# A nanobody interface on a bacterial carbonic anhydrase

The target is a carbonic anhydrase from Alphaproteobacteria, an enzyme that interconverts carbon dioxide and bicarbonate. The site is mostly helical, with contributions from strands and loops, and mixes nonpolar side chains with charged and polar ones. The binder is a nanobody (VHH) of 120 residues. All structures and binding effects described here are computed predictions, not experimental results.

Target sequence: MDSYEELLEGYKIFRAEYLEKKYEAYRTWASKGQAPKVLIIGCSDSRVNPAILTHAGLGEIFVVNNVANIVPPYEKGESHHKSLGAAIQYAVNHIKVEHIIVMGHSGCGGIAALMAEKPEDRFDTGEDDYIADWVGILAPAREAVLENCDPEGDHEECLRLAEMEGALVSIQNLAGYPWVRQAVQDKTLTLHAWYFHVDSGELLSYRPEEGRFRRLCR

Starting binder sequence: QVQLVESGGGVVQPGRSLRLSCAASGFDFAFTRMGWYRQAPGKQRELVASIAPLGSYTNYADSVKGRFTISRDNSKNTMYLQMNSLKPEDTAVYYCATKLNIDGDWNLYWGQGTQVTVSS

The two are predicted to dock like this:
């Protein structure tokens, strides 16, 4: 059975479970509309699905995924990132989420592309390098890490640090969106940075008062 | 409203030390990269040092590496610049600064500055 057919078989399992175990919850959300309190901006990496990682059911979280969990700076007027801007605006103004989480993770391919110095270390070698342009939004993170970390001696450590710093660059950019800034000022919205270790399953959260990531759960 | 207030400047002899402080308010300091700049008479402002929200990530101008140390205390919304082995060339007005996107406009916000004078 090919991967497409396996996906359809997975839906049959979901459908059976929906009818037997989650029918009342799903019916409630269908009739009342969604009301999640949390937006998670995560990476498209197949190993870090926000709903699976948080054991979230239908209607419990609002999700945006992209390469390297990036939030670009707010652009007044014509934006090159309207899809993301619309999702953030909808989550904050219409759904009225109370938390936004930017979730980075270890082993991020987009961060690896950001940190690559040689052509042979990059994913794409063609003329149109969409990934390089996209991850370039996180240039401040790359610069901070390279000033403090020697990639020749500490390559894996530099990558992990860039993944964490990249999430914080995205948080700073997120705070620049007008409706986000207003909601944070009004104390109706809190911003968080998470960092997930794919290999160990450990989840860290940035502690603003301490200026570092700390284990969120044991 | 964004506010940045520097303190700790003064007049010192070469080889001595000073510690500058920058008290910040009106934005999410703990998620924001901060920097120290200086402007000597007749010159343009130049970056001296910067520090990321992860406080171990710092950047220094070549002219101050090994002598100056930038740090931050997020619990006090305060950034510091420890300046050791001061030279006459370090004489300048020192500014703390940060770049913020407010209402769709990226602006570099500055404090009022604190004078550092190193003279024999």
């Amino acid at each position: 059975m090919d991967s497409y057919e396996e996906l359809l078989e997975g839906y049959k399992i979901f459908r059976a479970e929906y009818l037997e175990k989650k029918y009342e919850a799903y019916r409630t959300w269908a009739s009342k509309g969604q009301a999640p309190k949390v937006l998670i901006i995560g990476c498209s990496d197949s190993r870090v699905n926000p709903a699976i990682l948080t054991h979230a059911g239908l209607g419990e979280i609002f999700v945006v995924n992209n390469v390297a969990n990036i939030v670009p700076p707010y652009e007044k007027g014509e934006s090159h990132h309207k899809s993301l801007g619309a999702a953030i605006q909808y989550a904050v103004n219409h759904i009225k989420v109370e938390h936004i989480i930017v979730m980075g993770h270890s082993g991020c391919g987009g961060i690896a592309a950001l940190m690559a110095e040689k052509p042979e270390d990059r994913f794409d070698t063609g003329e149109d390098d969409y990934i390089a342009d996209w991850v370039g939004i996180l240039a401040p993170a790359r610069e901070a890490v390279l000033e403090n970390c020697d990639p020749e001696g500490d390559h894996e450590e530099c990558l992990r640090l860039a993944e964490m710093e990249g999430a914080l660059v995205s948080i700073q950019n997120l705070a620049g969106y007008p409706w986000v800034r207003q909601a944070v000022q009004d104390k109706t919205l809190t911003l968080h940075a998470w960092y997930f270790h794919v290999d160990s399953g450990e989840l860290l959260s940035y502690r603003p008062e301490e200026g570092r990531f700390r284990r969120l759960c044991r | 409203q964004v506010q940045l207030v520097e303190s700790g400047g003064g007049v010192v002899q070469p080889g001595r030390s000073l510690r500058l402080s920058c008290a910040a308010s009106g934005f999410d300091f703990a998620f924001t990269r901060m920097g120290w700049y200086r402007q000597a008479p007749g010159k343009q402002r130049e970056l001296v040092a910067s520090i990321a929200p992860l406080g171990s990530y710092t950047n220094y101008a070549d002219s101050v590496k090994g002598r100056f140390t930038i740090s931050r205390d997020n619990s006090k919304n305060t950034m510091y610049l420890q300046m050791n082995s001061l030279k006459p060339e370090d004489t300048a007005v020192y500014y703390c600064a940060t770049k913020l996107n407010i209402d769709g406009d990226w602006n570099l916000y500055w404090g009022q500055g604190t004078q550092v004078t190193v003279s024999s």

Numbering is sequential along each chain and follows no antibody scheme. Edits are always in the binder, and each variant is compared with the parent sequence, meaning the best design up to that point.

## The binding loops and their target partners

T32N+P53G+Y57L is predicted to be strongly advantageous. In the binder's CDR1 loop, Thr32 only grazes target Gln172, whereas Asn32 rests against it and forms a hydrogen bond. In CDR2, Gly53 gives up the proline's contact with target Leu168, but its backbone now bonds to target Glu165 as well as Tyr206. Binder Leu57 covers the same target residues as the tyrosine: Ala144, Val145, Asn148, Leu161 and Glu165.

Binder Gly55 also gains a backbone hydrogen bond with target Gly211, while some packing around target Tyr206, Pro208 and Glu209 is lost. Removing proline frees a backbone NH and may let CDR2 settle better, though no single edit can take the credit. This variant becomes the parent sequence.

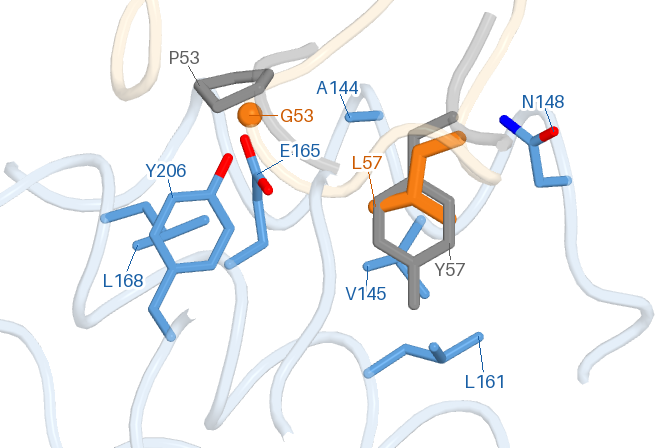
Y57L and P53G near target Val145, Leu161, Glu165 and Tyr206, with old side chains gray, new ones orange and target residues blue. Throughout, dashed lines are the polar contacts of just the one model drawn; the text goes by what most predictions agree on, which may be fewer bonds.

L54K+G104W+W106M is predicted to be severely damaging, and no reliable bound structure emerges. In the parent sequence, Leu54 lies among target Met164, Glu165, Leu168 and Phe213, a largely nonpolar setting where burying a lysine is probably costly. In CDR3, Gly104 skims target Tyr74, Lys76 and Gly176, perhaps leaving little room for tryptophan, and Trp106 leans on target Pro73. Any of these edits could contribute.

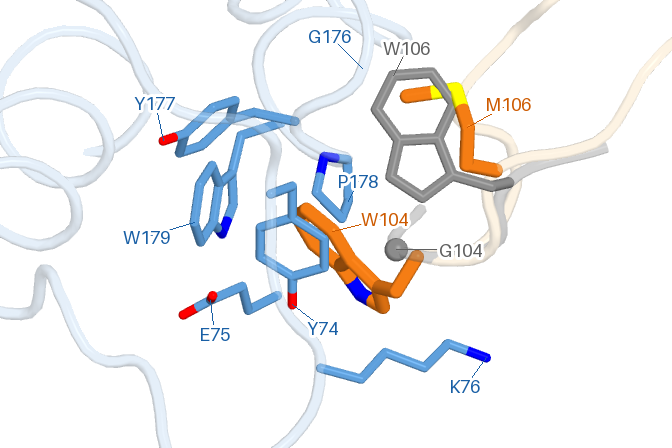
G104W and W106M, laid onto the parent's pose, near target Tyr74, Lys76, Gly176 and Pro178.

For N59H+K99H+N101H, the predicted effect is damaging. Binder His59 adds a hydrogen bond to the existing contact with target Glu147, and His99 keeps the backbone bond to target Gln172. Binder His101 trades the asparagine's bond to the target Tyr74 backbone for packing against target Pro73, which binder Trp106 leaves. These CDR3 losses may outweigh the gains, which include a salt bridge from binder Asp103 to target Arg181.

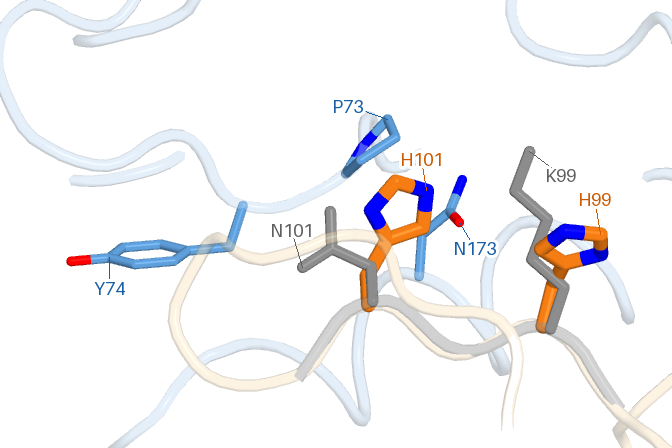
N101H and K99H beside target Pro73, Tyr74 and Asn173.

A30V+N101Y+D105E is predicted to be highly damaging, leaving the binder's placement uncertain. In the parent sequence, Ala30 touches target Pro208 and bonds through its backbone to target Tyr206, a close fit that branched valine might disturb. Tyrosine removes the binder's Asn101 amide, the partner of target Tyr74, while binder Asp105 has no steady contact to lose here.

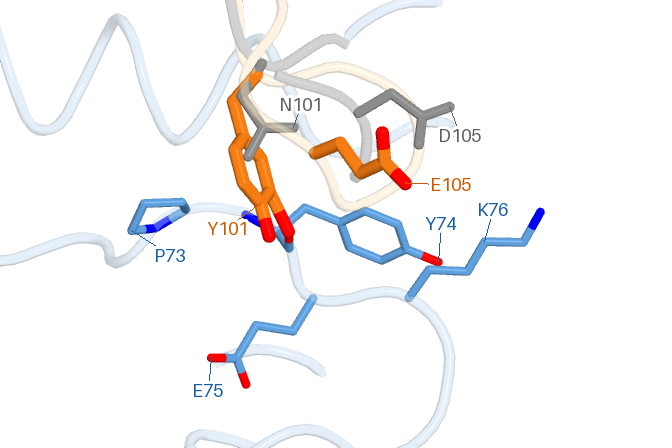
N101Y and D105E with target Pro73, Tyr74, Glu75 and Lys76.

## CDR2 and its neighbours on the helical face

A52G+G53R+L57R is predicted to be strongly damaging and yields no dependable complex. Binder Ala52 only brushes target Ala144 and Glu165, but the arginines bring bulk and charge to the backbone-bonded Gly53 and the well-packed Leu57 of CDR2. Having target Glu165 nearby does not appear to compensate.

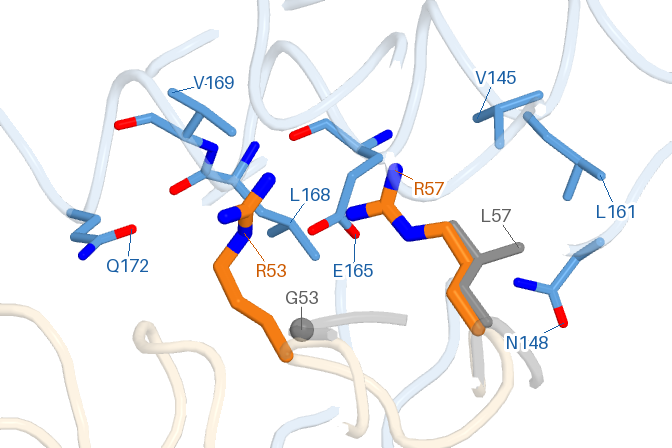
L57R and G53R, laid onto the parent's pose, among target Val145, Leu161, Glu165 and Gln172.

A severely damaging effect is also predicted for A30L+L57R+N101V, again without a trustworthy structure. The edits enlarge the side chain beside target Pro208, put charge against target Val145 and Leu161, and remove the amide that bonds to target Tyr74. L57R recurs from the previous variant, suggesting that its patch prefers a nonpolar partner, although the edit is not isolated.

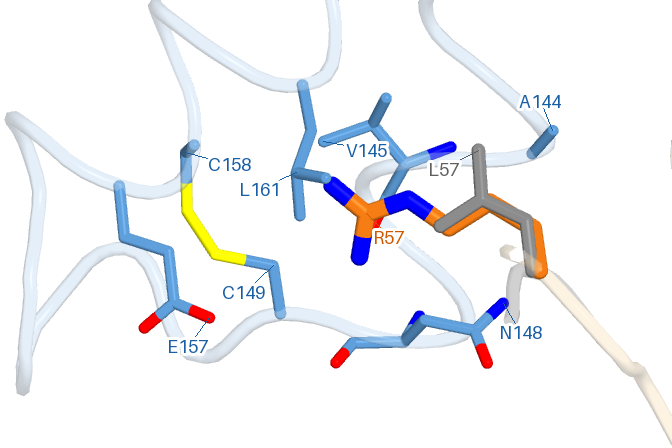
L57R, laid onto the parent's pose, near target Ala144, Val145, Asn148 and Leu161.

A52Y+G55Y+N101V is predicted to be highly damaging, and the binder cannot be placed with confidence. Aromatic rings replace small CDR2 residues, Ala52 near target Glu165 and Gly55 against target Gly211, so crowding is plausible. Valine at binder position 101 also cannot supply a side-chain hydrogen bond to target Tyr74.

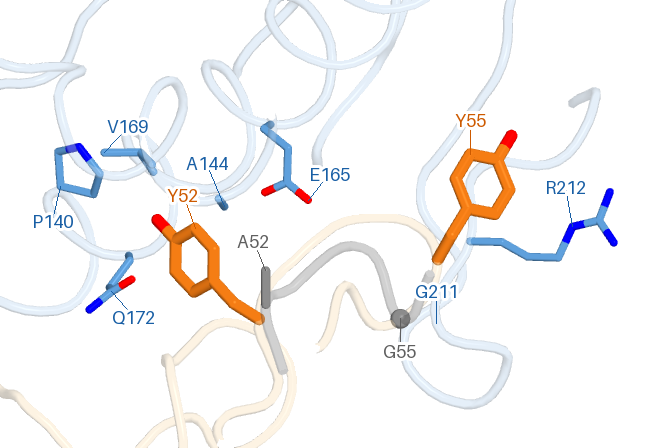
A52Y and G55Y with target Ala144, Glu165, Gly211 and Arg212.

## The rim of the interface

D105P is predicted to be damaging. Neither aspartate nor proline at this CDR3 position holds a steady target contact, and framework Asn74 of the binder even gains packing against target Glu209. The contacts do not explain the result; proline may restrict the loop's shape.

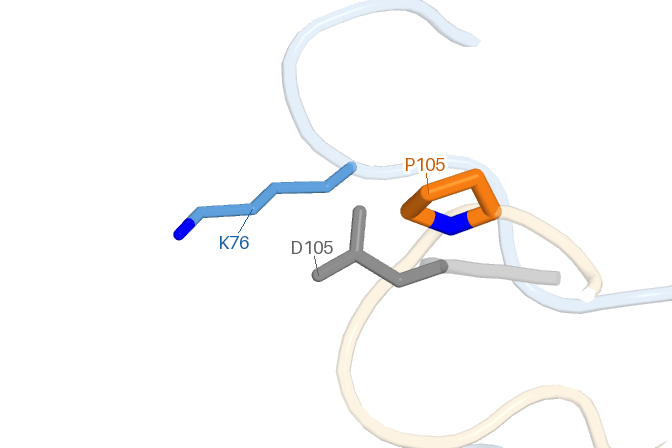
D105P near target Lys76.

G55Y alone is predicted to be strongly damaging, with no reliable bound arrangement. Binder Gly55 meets target Gly211 backbone to backbone, and a large ring probably obstructs that approach. This edit could by itself account for the outcome of A52Y+G55Y+N101V.

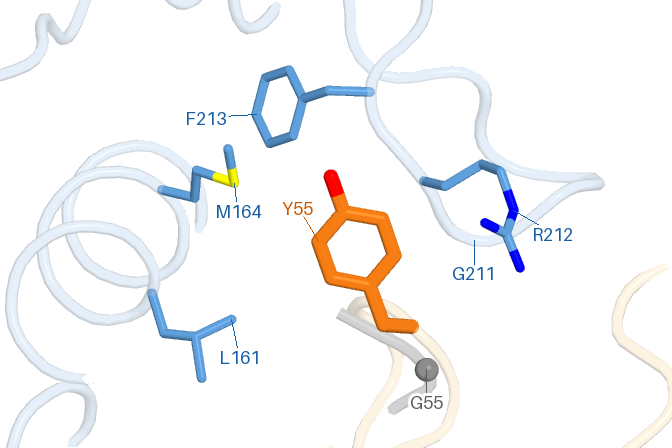
G55Y beside target Met164, Gly211, Arg212 and Phe213.

G55T is predicted to be tolerated, with essentially no change. Binder Thr55 keeps the backbone bond to target Gly211 and adds packing against it. The position therefore seems to accept a compact side chain, although the parent sequence retains glycine.

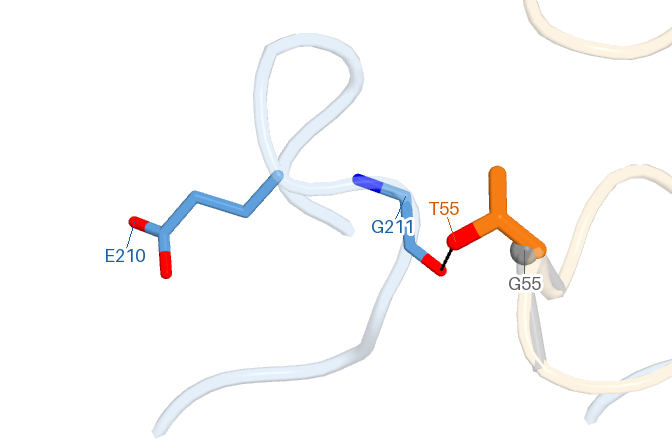
G55T next to target Glu210 and Gly211.

D28L is predicted to be advantageous. In CDR1, Asp28 hardly reaches target Leu191, whereas Leu28 settles against target Ala175. Nearby, binder Phe31 gains a backbone bond to target Gln172 and contact with target Pro208, while binder Asn74 shifts its packing from target Pro208 to Glu209. Leucine probably suits this nonpolar edge better than a carboxylate, which prefers water. The edit joins the parent sequence.

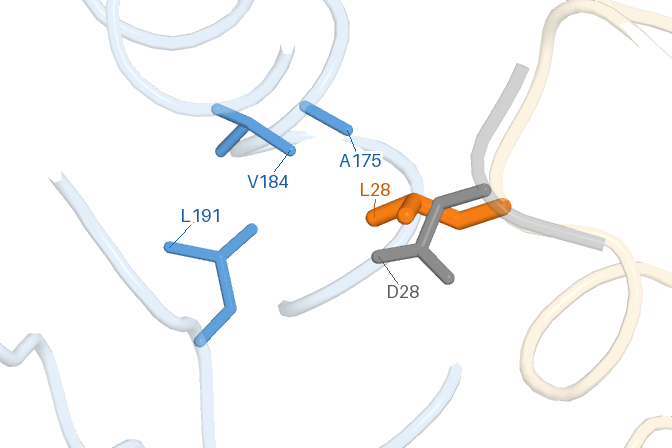
D28L with target Ala175, Val184 and Leu191.

## Around target Glu165 and Leu168

G53H+L54T+I102E is predicted to be damaging. Binder His53 keeps the backbone bonds and adds packing, along with hydrogen bonds to target Glu165 and Gln172. Binder Thr54 also bonds to Glu165, but loses the leucine's packing against target Met164, Leu168 and Phe213. In CDR3, Glu102 scarcely reaches target Arg181, on which the isoleucine rests.

Elsewhere, binder Arg33 loses a salt bridge with target Glu147, and binder Phe31 its bond to target Gln172. The new polar contacts seemingly fail to repay these losses.

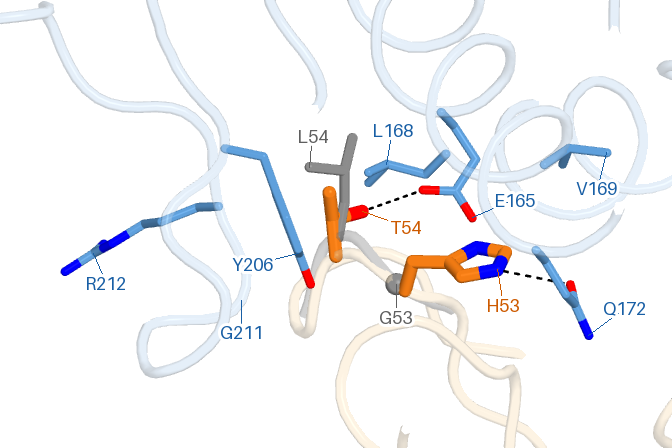
G53H and L54T among target Glu165, Leu168, Gln172 and Tyr206.

For L54Q+N101R+D105E, the predicted effect is severely damaging. Binder Gln54 hydrogen-bonds to target Glu165 and the Leu161 backbone, but abandons target Met164 and Leu168. Binder Arg101 preserves the bond to target Tyr74 and adds packing there and on Pro73. Binder Glu105 lacks the salt bridge to target Lys76 that Asp105 makes in the current parent sequence. The lost nonpolar packing and the lost ion pair are both plausible causes.

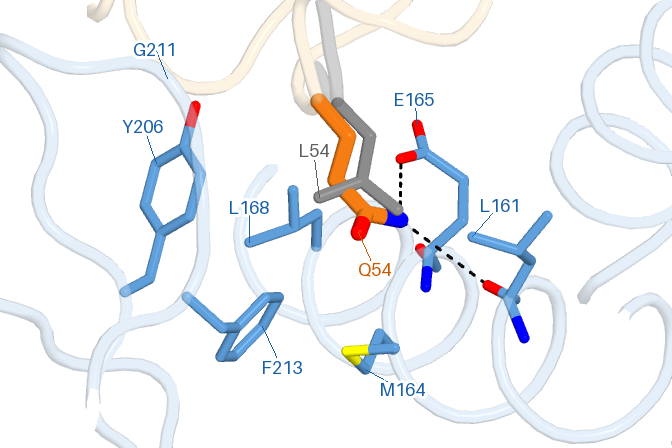
L54Q surrounded by target Leu161, Met164, Glu165, Leu168 and Phe213.

L28D+G53R+W106Y is predicted to be strongly damaging. Binder Arg53 looks well connected, keeping the backbone bonds while adding a salt bridge to target Glu165 and a hydrogen bond to target Gln172. However, binder Asp28 lets go of target Ala175, and binder Tyr106 of target Pro73. Reversing D28L probably explains part of the decline, and confining a long, charged side chain may add to it.

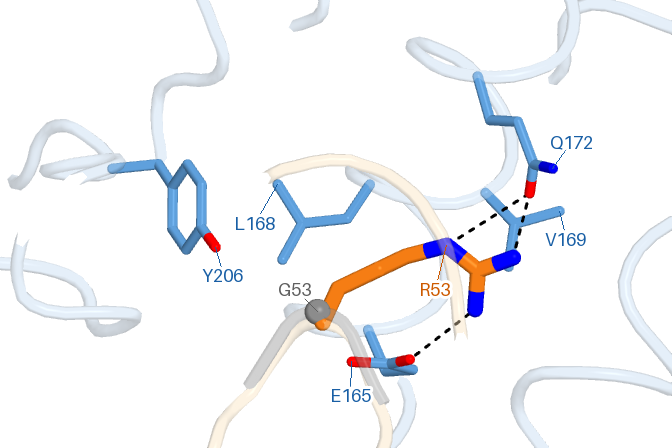
G53R with target Glu165, Leu168, Val169 and Gln172.

## CDR3 and the flanking contacts

W106L is predicted to be tolerated, leaving the design about level with the parent sequence, and is not carried forward. Binder Leu106 loses the tryptophan's contact with target Pro73. That contact thus appears dispensable, and its loss is unlikely to be the main fault in earlier variants.

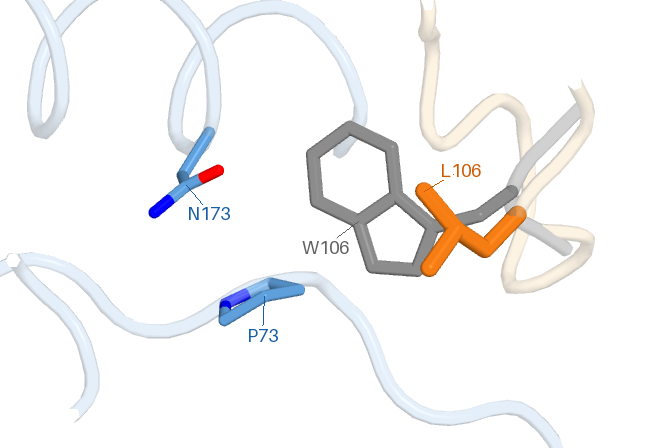
W106L near target Pro73 and Asn173.

N32T+G55P+L100M is predicted to be advantageous. Binder Pro55 sits against target Gly211, which glycine only grazes in this parent sequence. Binder Thr32 maintains the asparagine's packing on target Gln172, and Met100 of CDR3 just reaches that residue, where leucine has no steady contact. Binder Asn101 gains contact with target Pro73, while binder Phe31 loses its bond to Gln172. Proline may stiffen CDR2 in a suitable shape, but its share cannot be separated. All three edits are carried forward.

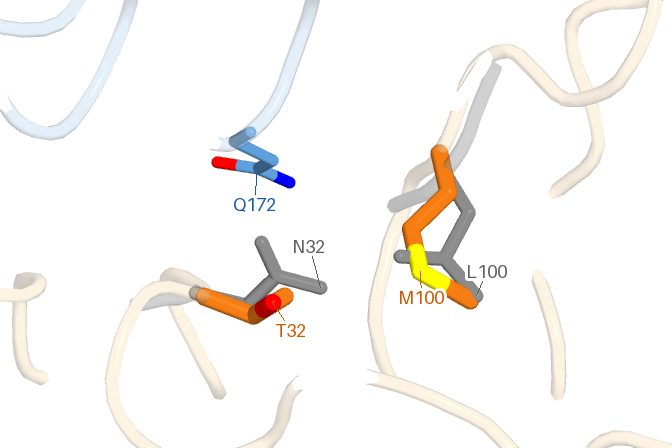
N32T and L100M beside target Gln172.

S56T+T58P+G104R is predicted to be highly damaging. Little changes in CDR2, where Thr56, like serine, only brushes target Asn148, and Pro58 keeps the backbone bond to it while adding packing. In CDR3, Arg104 finds no steady partner in place of glycine's light contacts. Binder Ile102 leaves target Arg181, and binder Asp103 loses its backbone bond to target Gly176 and its contact with target Pro178. Glycine may permit a loop shape that arginine disfavors, though the other edits could contribute.

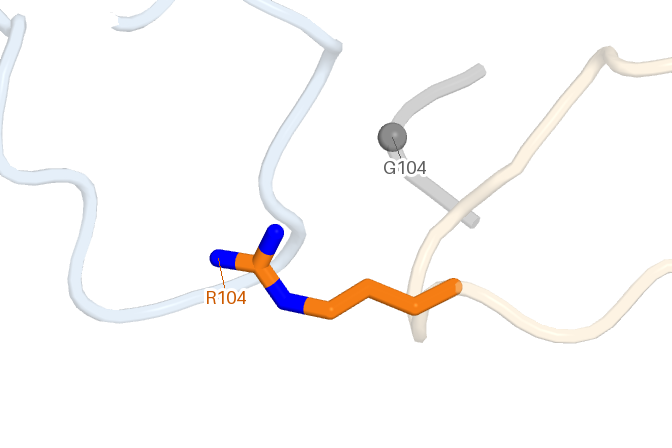
G104R, with the parent binder laid onto the variant's pose and no target residue close enough to be drawn.

## What the site asks of a binder

The best design overall carries D28L+P53G+G55P+Y57L+L100M, with position 32 back at threonine. It is predicted to bind far better than the starting sequence, and its interface is modelled with confidence.

Final binder sequence: QVQLVESGGGVVQPGRSLRLSCAASGFLFAFTRMGWYRQAPGKQRELVASIAGLPSLTNYADSVKGRFTISRDNSKNTMYLQMNSLKPEDTAVYYCATKMNIDGDWNLYWGQGTQVTVSS

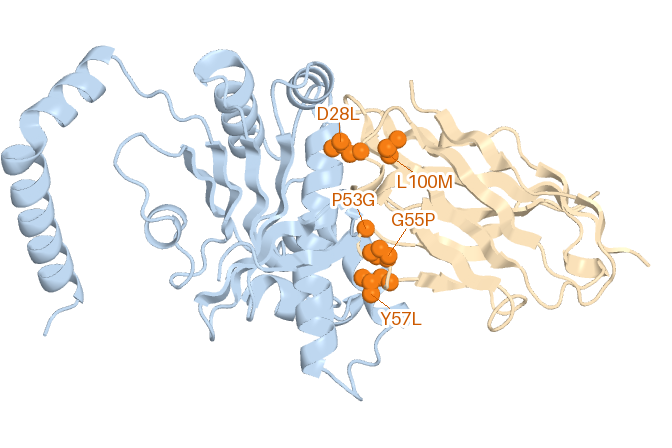
The whole final complex, with the target pale blue, the binder pale orange and side chains that differ from the start as orange spheres.

The predictions favor a nonpolar core on the binder: Phe31 against target Leu168, Ile171 and Tyr206, Leu54 against target Met164, Leu168 and Phe213, and Leu57 against target Ala144 and Val145. At the edge, binder Leu28 is preferred to aspartate, the only gain traced to a single edit.

Around this core, backbone hydrogen bonds run from binder Ala30, Gly53, Leu54 and Thr58 to target Tyr206, Glu165 and Asn148. The favored binder has glycine at position 53 and a compact residue such as proline at 55. Its CDR3 keeps an amide at 101 for target Tyr74, isoleucine at 102 against target Arg181, glycine at 104 and aspartate at 105 for target Lys76, while position 106 also accepts leucine.

The clearest things to avoid in the binder are tyrosine at 55 and proline at 105. Combined edits also argue, less directly, against polar residues at 54, arginine at 57, and bulky side chains at 53 or 104. On this surface, the predictions favor preserving nonpolar packing and close backbone fit over trading them for extra side-chain hydrogen bonds.